Editing a nanobody against a rubrerythrin domain

The target was a rubrerythrin diiron-binding domain-containing protein from Bacillaceae: MYYYYSRNQQQAVDELIKQMKGAIDGEYSAVKCYEKLARMAPNDQERERILEIRNDEIKHFTELVKLYSGIFGRDPKPELIEECPDEYELGLEAAIIDEQNTVDKYLTIADHAANTAVKQFFTRAAKDEQNHAVWFLYLWIKNK

The starting nanobody, numbered sequentially along its chain, was: EVQLVESGGGLVQAGGSLRLSCVASGIDVSVNAFAWYRQPPGNERDWVATIYIGGTDYADSVKGRFTVSRDNAKNTLYLQMNSLEPEDTATYYCWDIIDQIWGQGTLVTVSS

The predicted pose of the binder on its target:
């Protein structure tokens, strides 16, 4: 009983560390990519929309780093995990796919989170990512 | 290397004003995102304000009294603090959100 309880707790902690680090790296990569994407936008309206989305990703990144450090007692080292396309339409398409995949990932983390702050963050962030995917799809359609 | 250096702190009477500066080196202020935090004596660091490309956010306790801005030509961030209250007494830090770099802090003391 005691051995299995301790091992299950360690497995859950290890999985959460991996999930939150992956989320931090994803947000970090998005922040870098969306700055590049905004520079490629064909007009100020699309540029401003992309920068608004980027500001949300920075808020996600900031809160994730805070949660990670508060839970695990150390600061994460963010890493770039994705390359950002050099062409605007390809960048929009990659952003749509990344945002959609992230919705599922964040909802899965939220569904399994025991920590209330983690659950609330990932639930809210998943909604933001879905909203971003719709905006990127709209921009992609406008440039077809 | 990335460095942030705060200045402009000091002693000010309640109701007064003070402008803090954060000079950045090794990074481009115009494309990054920054926050001001403060640490009251004996307490944790509290978020004060954030500045993005094209946007700002403020903690409720400072809205309408504090304004964050940047001067891209000087690679410098500012925190304008008006209508200061004794509860604003703290060490103020600028924070490079993306690079995860803190400045050394500047002390603000608001006397009654």
């Amino acid at each position: 009983m005691y051995y299995y309880y301790s091992r299950n707790q360690q497995q859950a902690v290890d999985e959460l560390i991996k999930q939150m680090k992956g989320a931090i790296d994803g947000e970090y990569s998005a922040v870098k990519c969306y700055e590049k994407l905004a520079r490629m936008a064909p007009n100020d309206q699309e540029r401003e929309r992309i920068l608004e989305i980027r500001n949300d990703e920075i808020k996600h990144f900031t809160e994730l780093v805070k949660l990670y450090s508060g839970i695990f007692g150390r600061d994460p080292k963010p890493e770039l995990i994705e390359e950002c396309p050099d062409e605007y339409e390809l960048g929009l398409e990659a952003a749509i796919i990344d945002e959609q995949n992230t919705v599922d990932k964040y909802l899965t983390i939220a569904d399994h989170a025991a920590n209330t702050a983690v659950k609330q963050f990932f639930t809210r962030a998943a909604k933001d990512e879905q909203n971003h995917a719709v905006w990127f799809l709209y921009l992609w359609i406008k440039n077809k | 290397e990335v460095q942030l250096v705060e200045s402009g702190g000091g002693l000010v009477q309640a109701g007064g004003s003070l402008r803090l500066s954060c000079v950045a080196s090794g990074i481009d202020v115009s494309v990054n995102a920054f926050a001001w935090y403060r640490q009251p004596p004996g307490n944790e660091r509290d978020w004060v304000a954030t500045i993005y490309i094209g946007g700002t956010d403020y903690a409720d306790s400072v809205k309408g009294r504090f304004t964050v801005s940047r001067d891209n030509a000087k690679n410098t961030l500012y925190l304008q603090m008006n209508s200061l209250e004794p509860e604003d007494t703290a060490t103020y830090y600028c924070w490079d959100i993306i690079d995860q770099i803190w400045g050394q802090g500047t002390l603000v003391t608001v006397s009654s």

All structures and binding changes described here were computed from modelled interfaces, and none was measured.

The first step, D99->N, neutralized a CDR3 aspartate that had no consistent contact with the target. Predicted binding was weaker. The model could no longer place the nanobody reliably, and the starting contacts did not explain why.

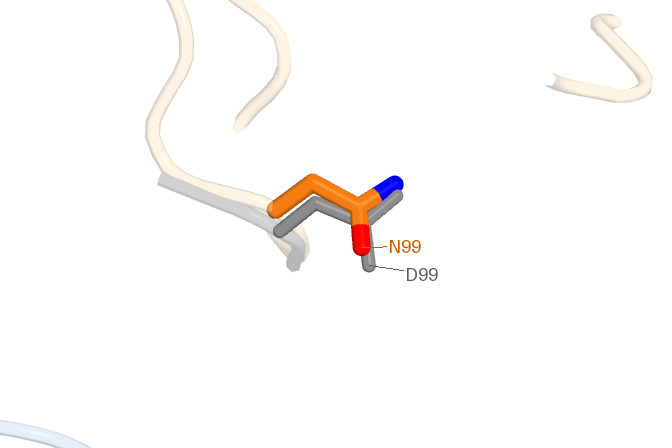
D99->N is shown with no target residue near enough to draw; in the close-ups, old side chains are gray, new ones orange and target residues blue. In every panel, a dashed line is a polar contact in that particular model; the discussion ignores those that don't recur across predictions.

Next came I53->T/I98->L. In CDR2, I53 had rested against target L51 and hydrogen-bonded through its backbone to N55, while I98 touched target V31. The pair was computed to be unfavorable. Both hydrophobic contacts survived, but T53 bonded to target R54 instead of N55, possibly a poor trade.

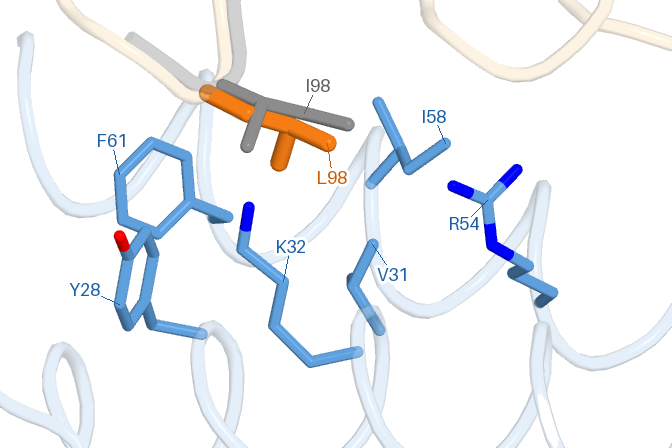
I98->L is shown with target Y28, V31, I58 and F61.

Y52->L/I53->D changed that same isoleucine and the CDR2 tyrosine lying across target N55, I58 and K59. This was expected to reduce affinity sharply. No dependable binding mode emerged, perhaps because a broad ring was lost and a charge was set beside target L51.

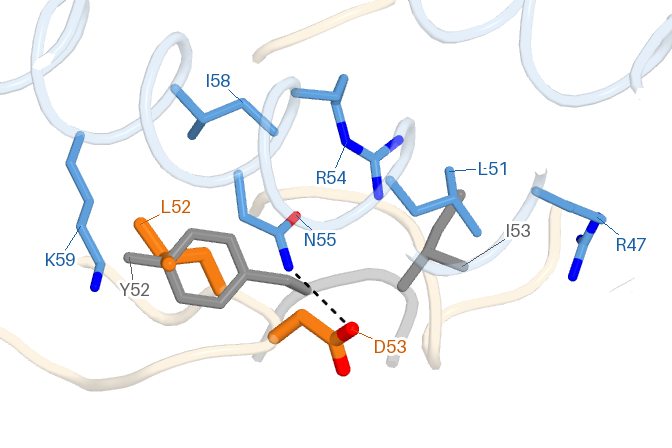
Y52->L/I53->D is shown with target L51, N55, I58 and K59.

A33->L/I98->F enlarged the CDR1 alanine against target I58 and the isoleucine against target V31. Predicted binding was much weaker. The nanobody's placement became uncertain, and either larger side chain may have crowded the helical surface.

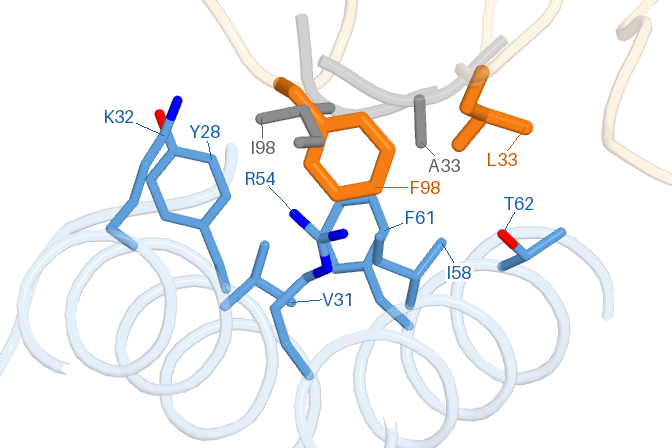
A33->L/I98->F is shown with target Y28, V31, I58 and F61.

In V31->I/I53->S, the binder's CDR1 valine, whose backbone bonded to target R54, grew while the isoleucine beside target L51 shrank. The combination was predicted to be very harmful. It gave no reliable complex; serine may have offered too little nonpolar surface, though neither edit was tested alone.

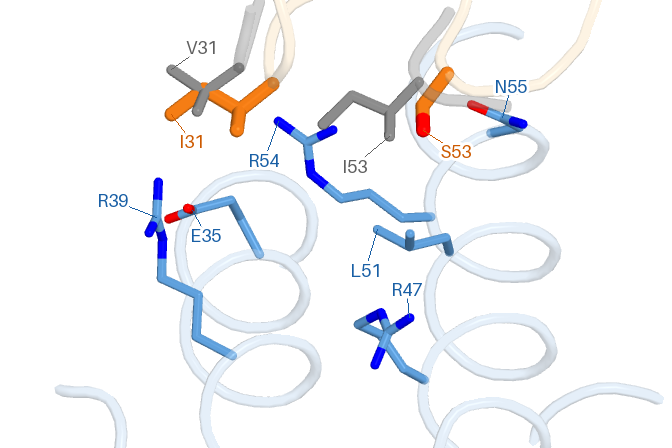
V31->I/I53->S is shown with target E35, L51, R54 and N55.

I53->T/D57->E revisited threonine at 53 and lengthened a CDR2 aspartate that only grazed target K59. The step was computed to be unfavorable. E57 formed a salt bridge with K59 and T53 still met L51, but the backbone bond to target N55 disappeared again. The new ion pair apparently did not compensate.

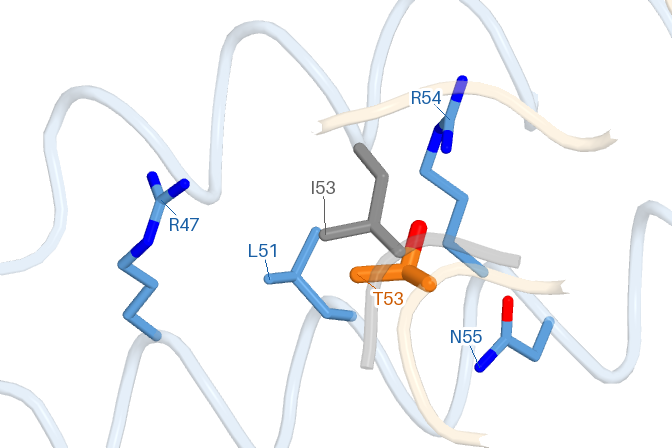
I53->T is shown with target R47, L51, R54 and N55.

V31->N/I98->V altered the binder residues touching target R54 and target V31, respectively. Predicted binding was weaker, and the model settled on no trustworthy arrangement. Both edits removed hydrophobic surface, a plausible cause.

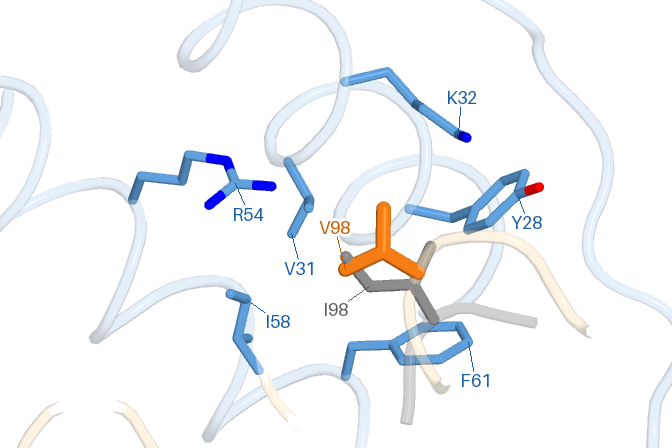
I98->V is shown with target Y28, V31, I58 and F61.

A33->V changed only the alanine against target I58. It was expected to reduce affinity greatly. The complex became ill-defined, suggesting, as the earlier leucine had, that there was little room at this position.

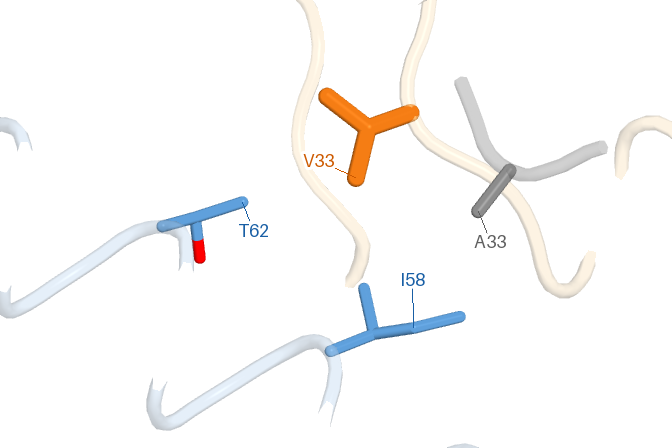
A33->V is shown with target I58 and T62.

V31->I/Y52->F extended the valine bonded to target R54 and removed the hydroxyl from the tyrosine over target N55, I58 and K59. The pair was predicted to be helpful and became the current lead. I31 kept the backbone bond and reached target E35 and L51, while F52 lay across target I58, K59 and T62. Binder N32 gained a hydrogen bond to target R54, I53 settled against target N55, and I98 reached target Y28, although A33 drew away from target I58. A better nonpolar fit probably contributed, but the credit could not be divided.

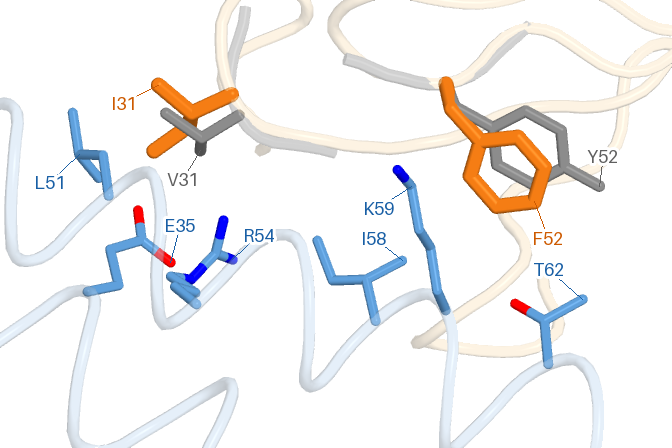
V31->I/Y52->F is shown with target E35, L51, R54, I58, K59 and T62, the old binder superimposed on the new pose.

I31->R/I53->Y replaced the isoleucine touching target E35, L51 and R54 and the one on target N55. Predicted binding was essentially unchanged, so the current lead stayed. The nanobody bound differently, however: R31 engaged target K66 and D75, and Y53 lay against target F61, V65 and P78 while bonding to the P76 backbone. The tie thus said little about how these residues suited the previous arrangement.

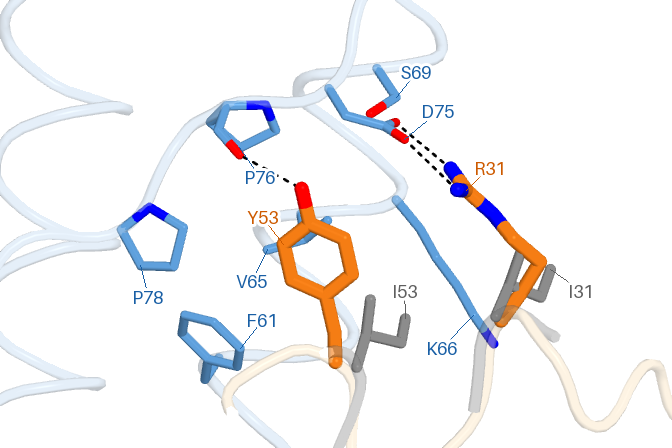
I31->R/I53->Y is shown with target F61, V65, K66, D75, P76 and P78, the old binder superimposed on the new pose.

I53->P/I97->V changed the residue bonded to target N55 and shortened a CDR3 isoleucine on target F61 and T62. Predicted binding was stronger, and both edits were carried forward. P53 still touched N55 without the hydrogen bond, and V97 only brushed its partners. The contacts did not explain the gain. Proline may have stiffened CDR2, and losing the N55 bond was evidently not always costly.

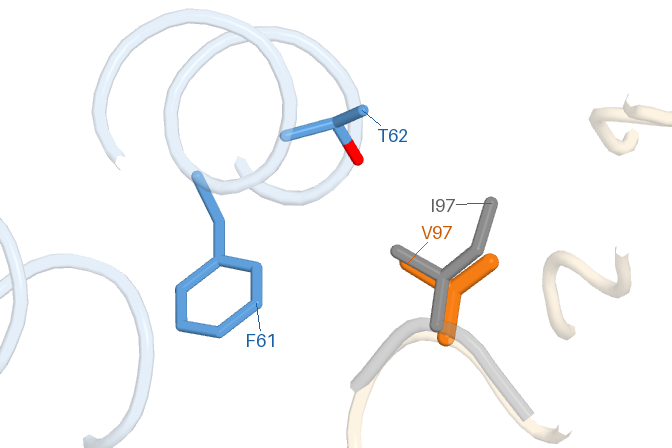
I97->V is shown with target F61 and T62.

Q100->R replaced a CDR3 glutamine resting on target P78. This was expected to enhance affinity and joined the current lead. Arginine kept the proline contact and added a salt bridge to target D75 in the same loop, so its reach and positive charge probably both helped.

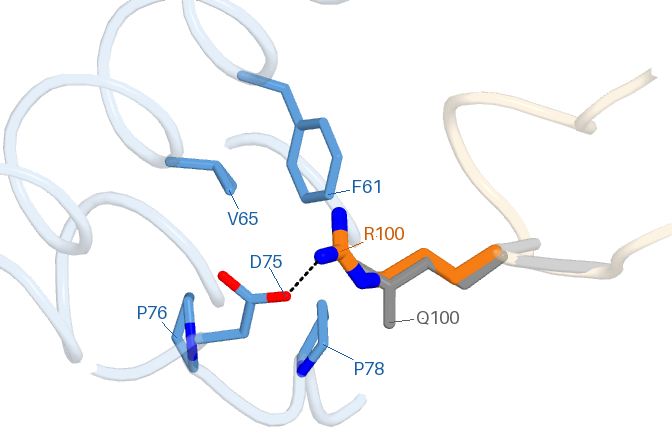
Q100->R is shown with target F61, V65, D75, P76 and P78.

N32->L/F52->M removed the asparagine bonded to target R54 and the ring over target I58, K59 and T62. The edits were computed to be strongly unfavorable. No convincing placement remained, plausibly because leucine could not supply the side-chain hydrogen bond and flexible methionine was a poor substitute for a flat ring.

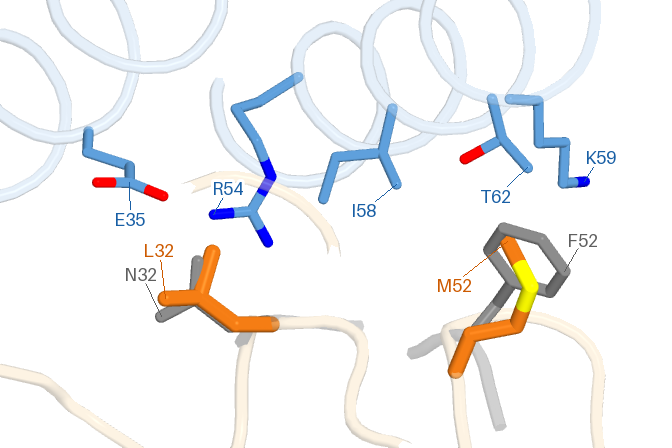
N32->L/F52->M is shown with target E35, R54, I58, K59 and T62.

A33->G/G54->K/D99->N involved an alanine now just skimming target I58, a CDR2 glycine without a lasting contact, and an aspartate that by then formed a salt bridge with target K32. The trio was predicted to be helpful and became the current lead. K54 lay along target E52, paired with its charge, and made backbone hydrogen bonds to target N55 and K59. G33 remained marginal, and N99 hydrogen-bonded to target K32. The lysine seemed the likeliest contributor, particularly as D99->N alone had been unfavorable in the starting design, but it was never isolated.

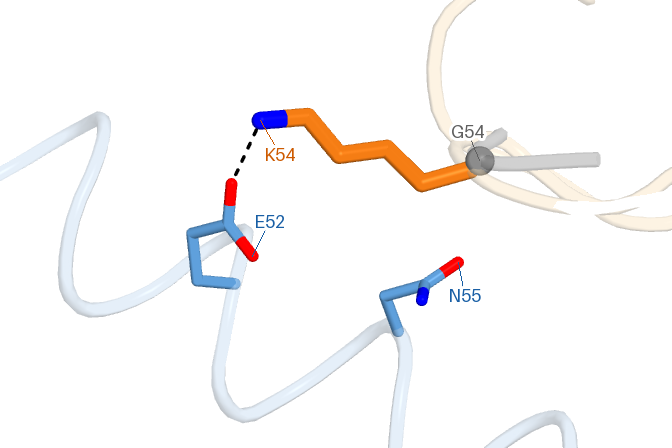
G54->K is shown with target E52 and N55.

N32->Y/F52->L/N99->L replaced the hydrogen-bond partners of target R54 and K32, along with the ring over target I58, K59 and T62. Predicted binding was far weaker. The nanobody shifted: Y32 bonded to target E35 instead, L52 retained only target K59, and L99 scarcely reached target K32. Binder I31 also lost target E35 and L51, and K54 lost its bond to target N55. The new shapes apparently disturbed the fit beyond the edited positions.

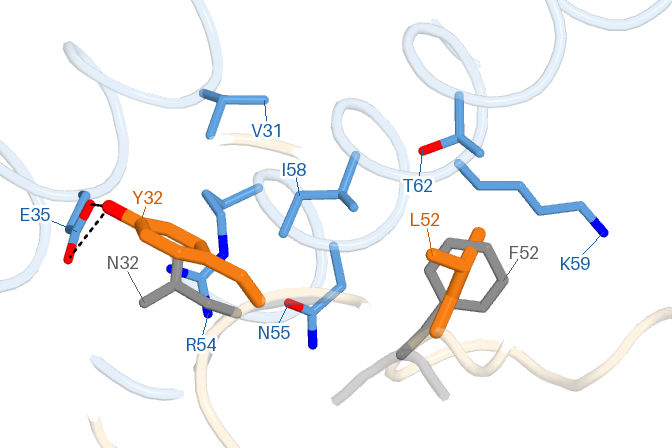
N32->Y/F52->L is shown with target E35, R54, I58, K59 and T62.

K54->Y/I98->Y/R100->H put rings in place of the lysine paired with target E52, the isoleucine nestled among target Y28, V31, I58 and F61, and the arginine on target P78. This was predicted to be severely harmful. The model found no reliable orientation. Lost positive charge could have contributed, as could crowding at 98, where phenylalanine had also accompanied a large decline.

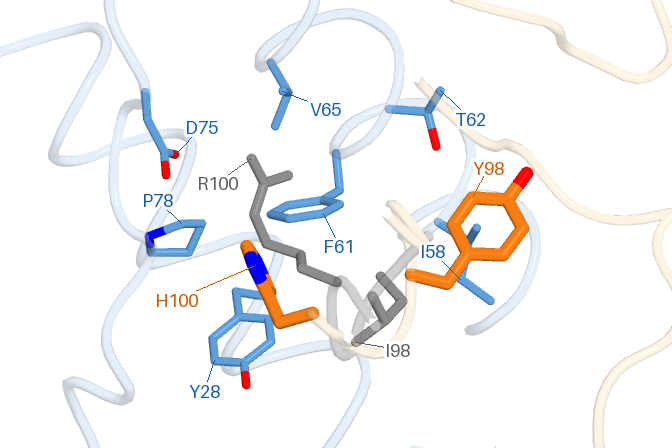
K54->Y/I98->Y/R100->H is shown at binder positions 98 and 100, with target Y28, I58, F61, D75 and P78.

N32->S shortened the asparagine bonded to target R54. It was expected to reduce affinity. Serine lost that bond and made only glancing contact with target I58, suggesting that asparagine's reach mattered as well as its polarity.

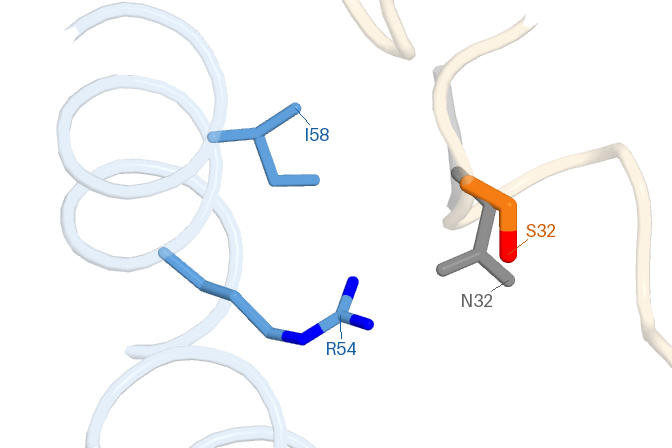
N32->S is shown with target R54 and I58.

The best design overall carried V31->I/A33->G/Y52->F/I53->P/G54->K/I97->V/D99->N/Q100->R. Its predicted binding was much stronger than at the start, and its interface was modelled with confidence: EVQLVESGGGLVQAGGSLRLSCVASGIDVSINGFAWYRQPPGNERDWVATIFPKGTDYADSVKGRFTVSRDNAKNTLYLQMNSLEPEDTATYYCWDVINRIWGQGTLVTVSS

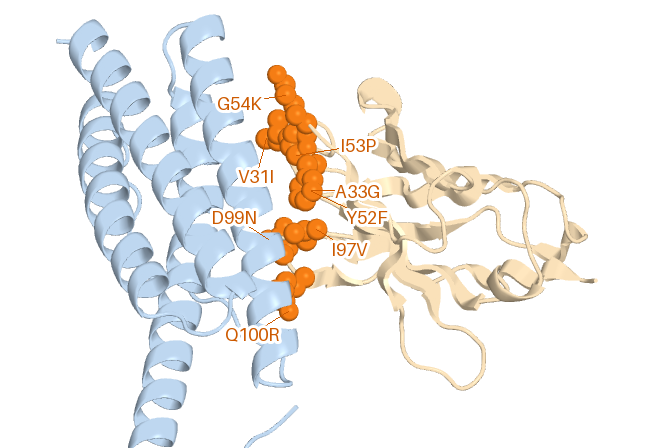
The final complex is shown with the target pale blue, the binder pale orange and the changed side chains as orange spheres.

The predictions favored a close nonpolar fit on the target's helices. Binder I98 sat among target Y28, V31, I58 and F61, with V97 against target F61 and T62. An aromatic ring at binder 52 covered target I58, K59 and T62, compact P53 met target N55 and I58, and I31 reached target E35 and L51. Around these, the predictions favored asparagine at binder 32 for target R54, lysine at 54 for target E52, and a polar partner at 99 for target K32. Arginine was preferred at 100 beside target P78, although its salt bridge to D75 did not persist in the final model.

The clearest things to avoid, by these predictions, were enlarging binder position 33 and shortening N32. Losing the ring at 52, putting small polar or acidic residues at 53, and replacing I98 also accompanied weaker predicted binding, though always alongside other edits.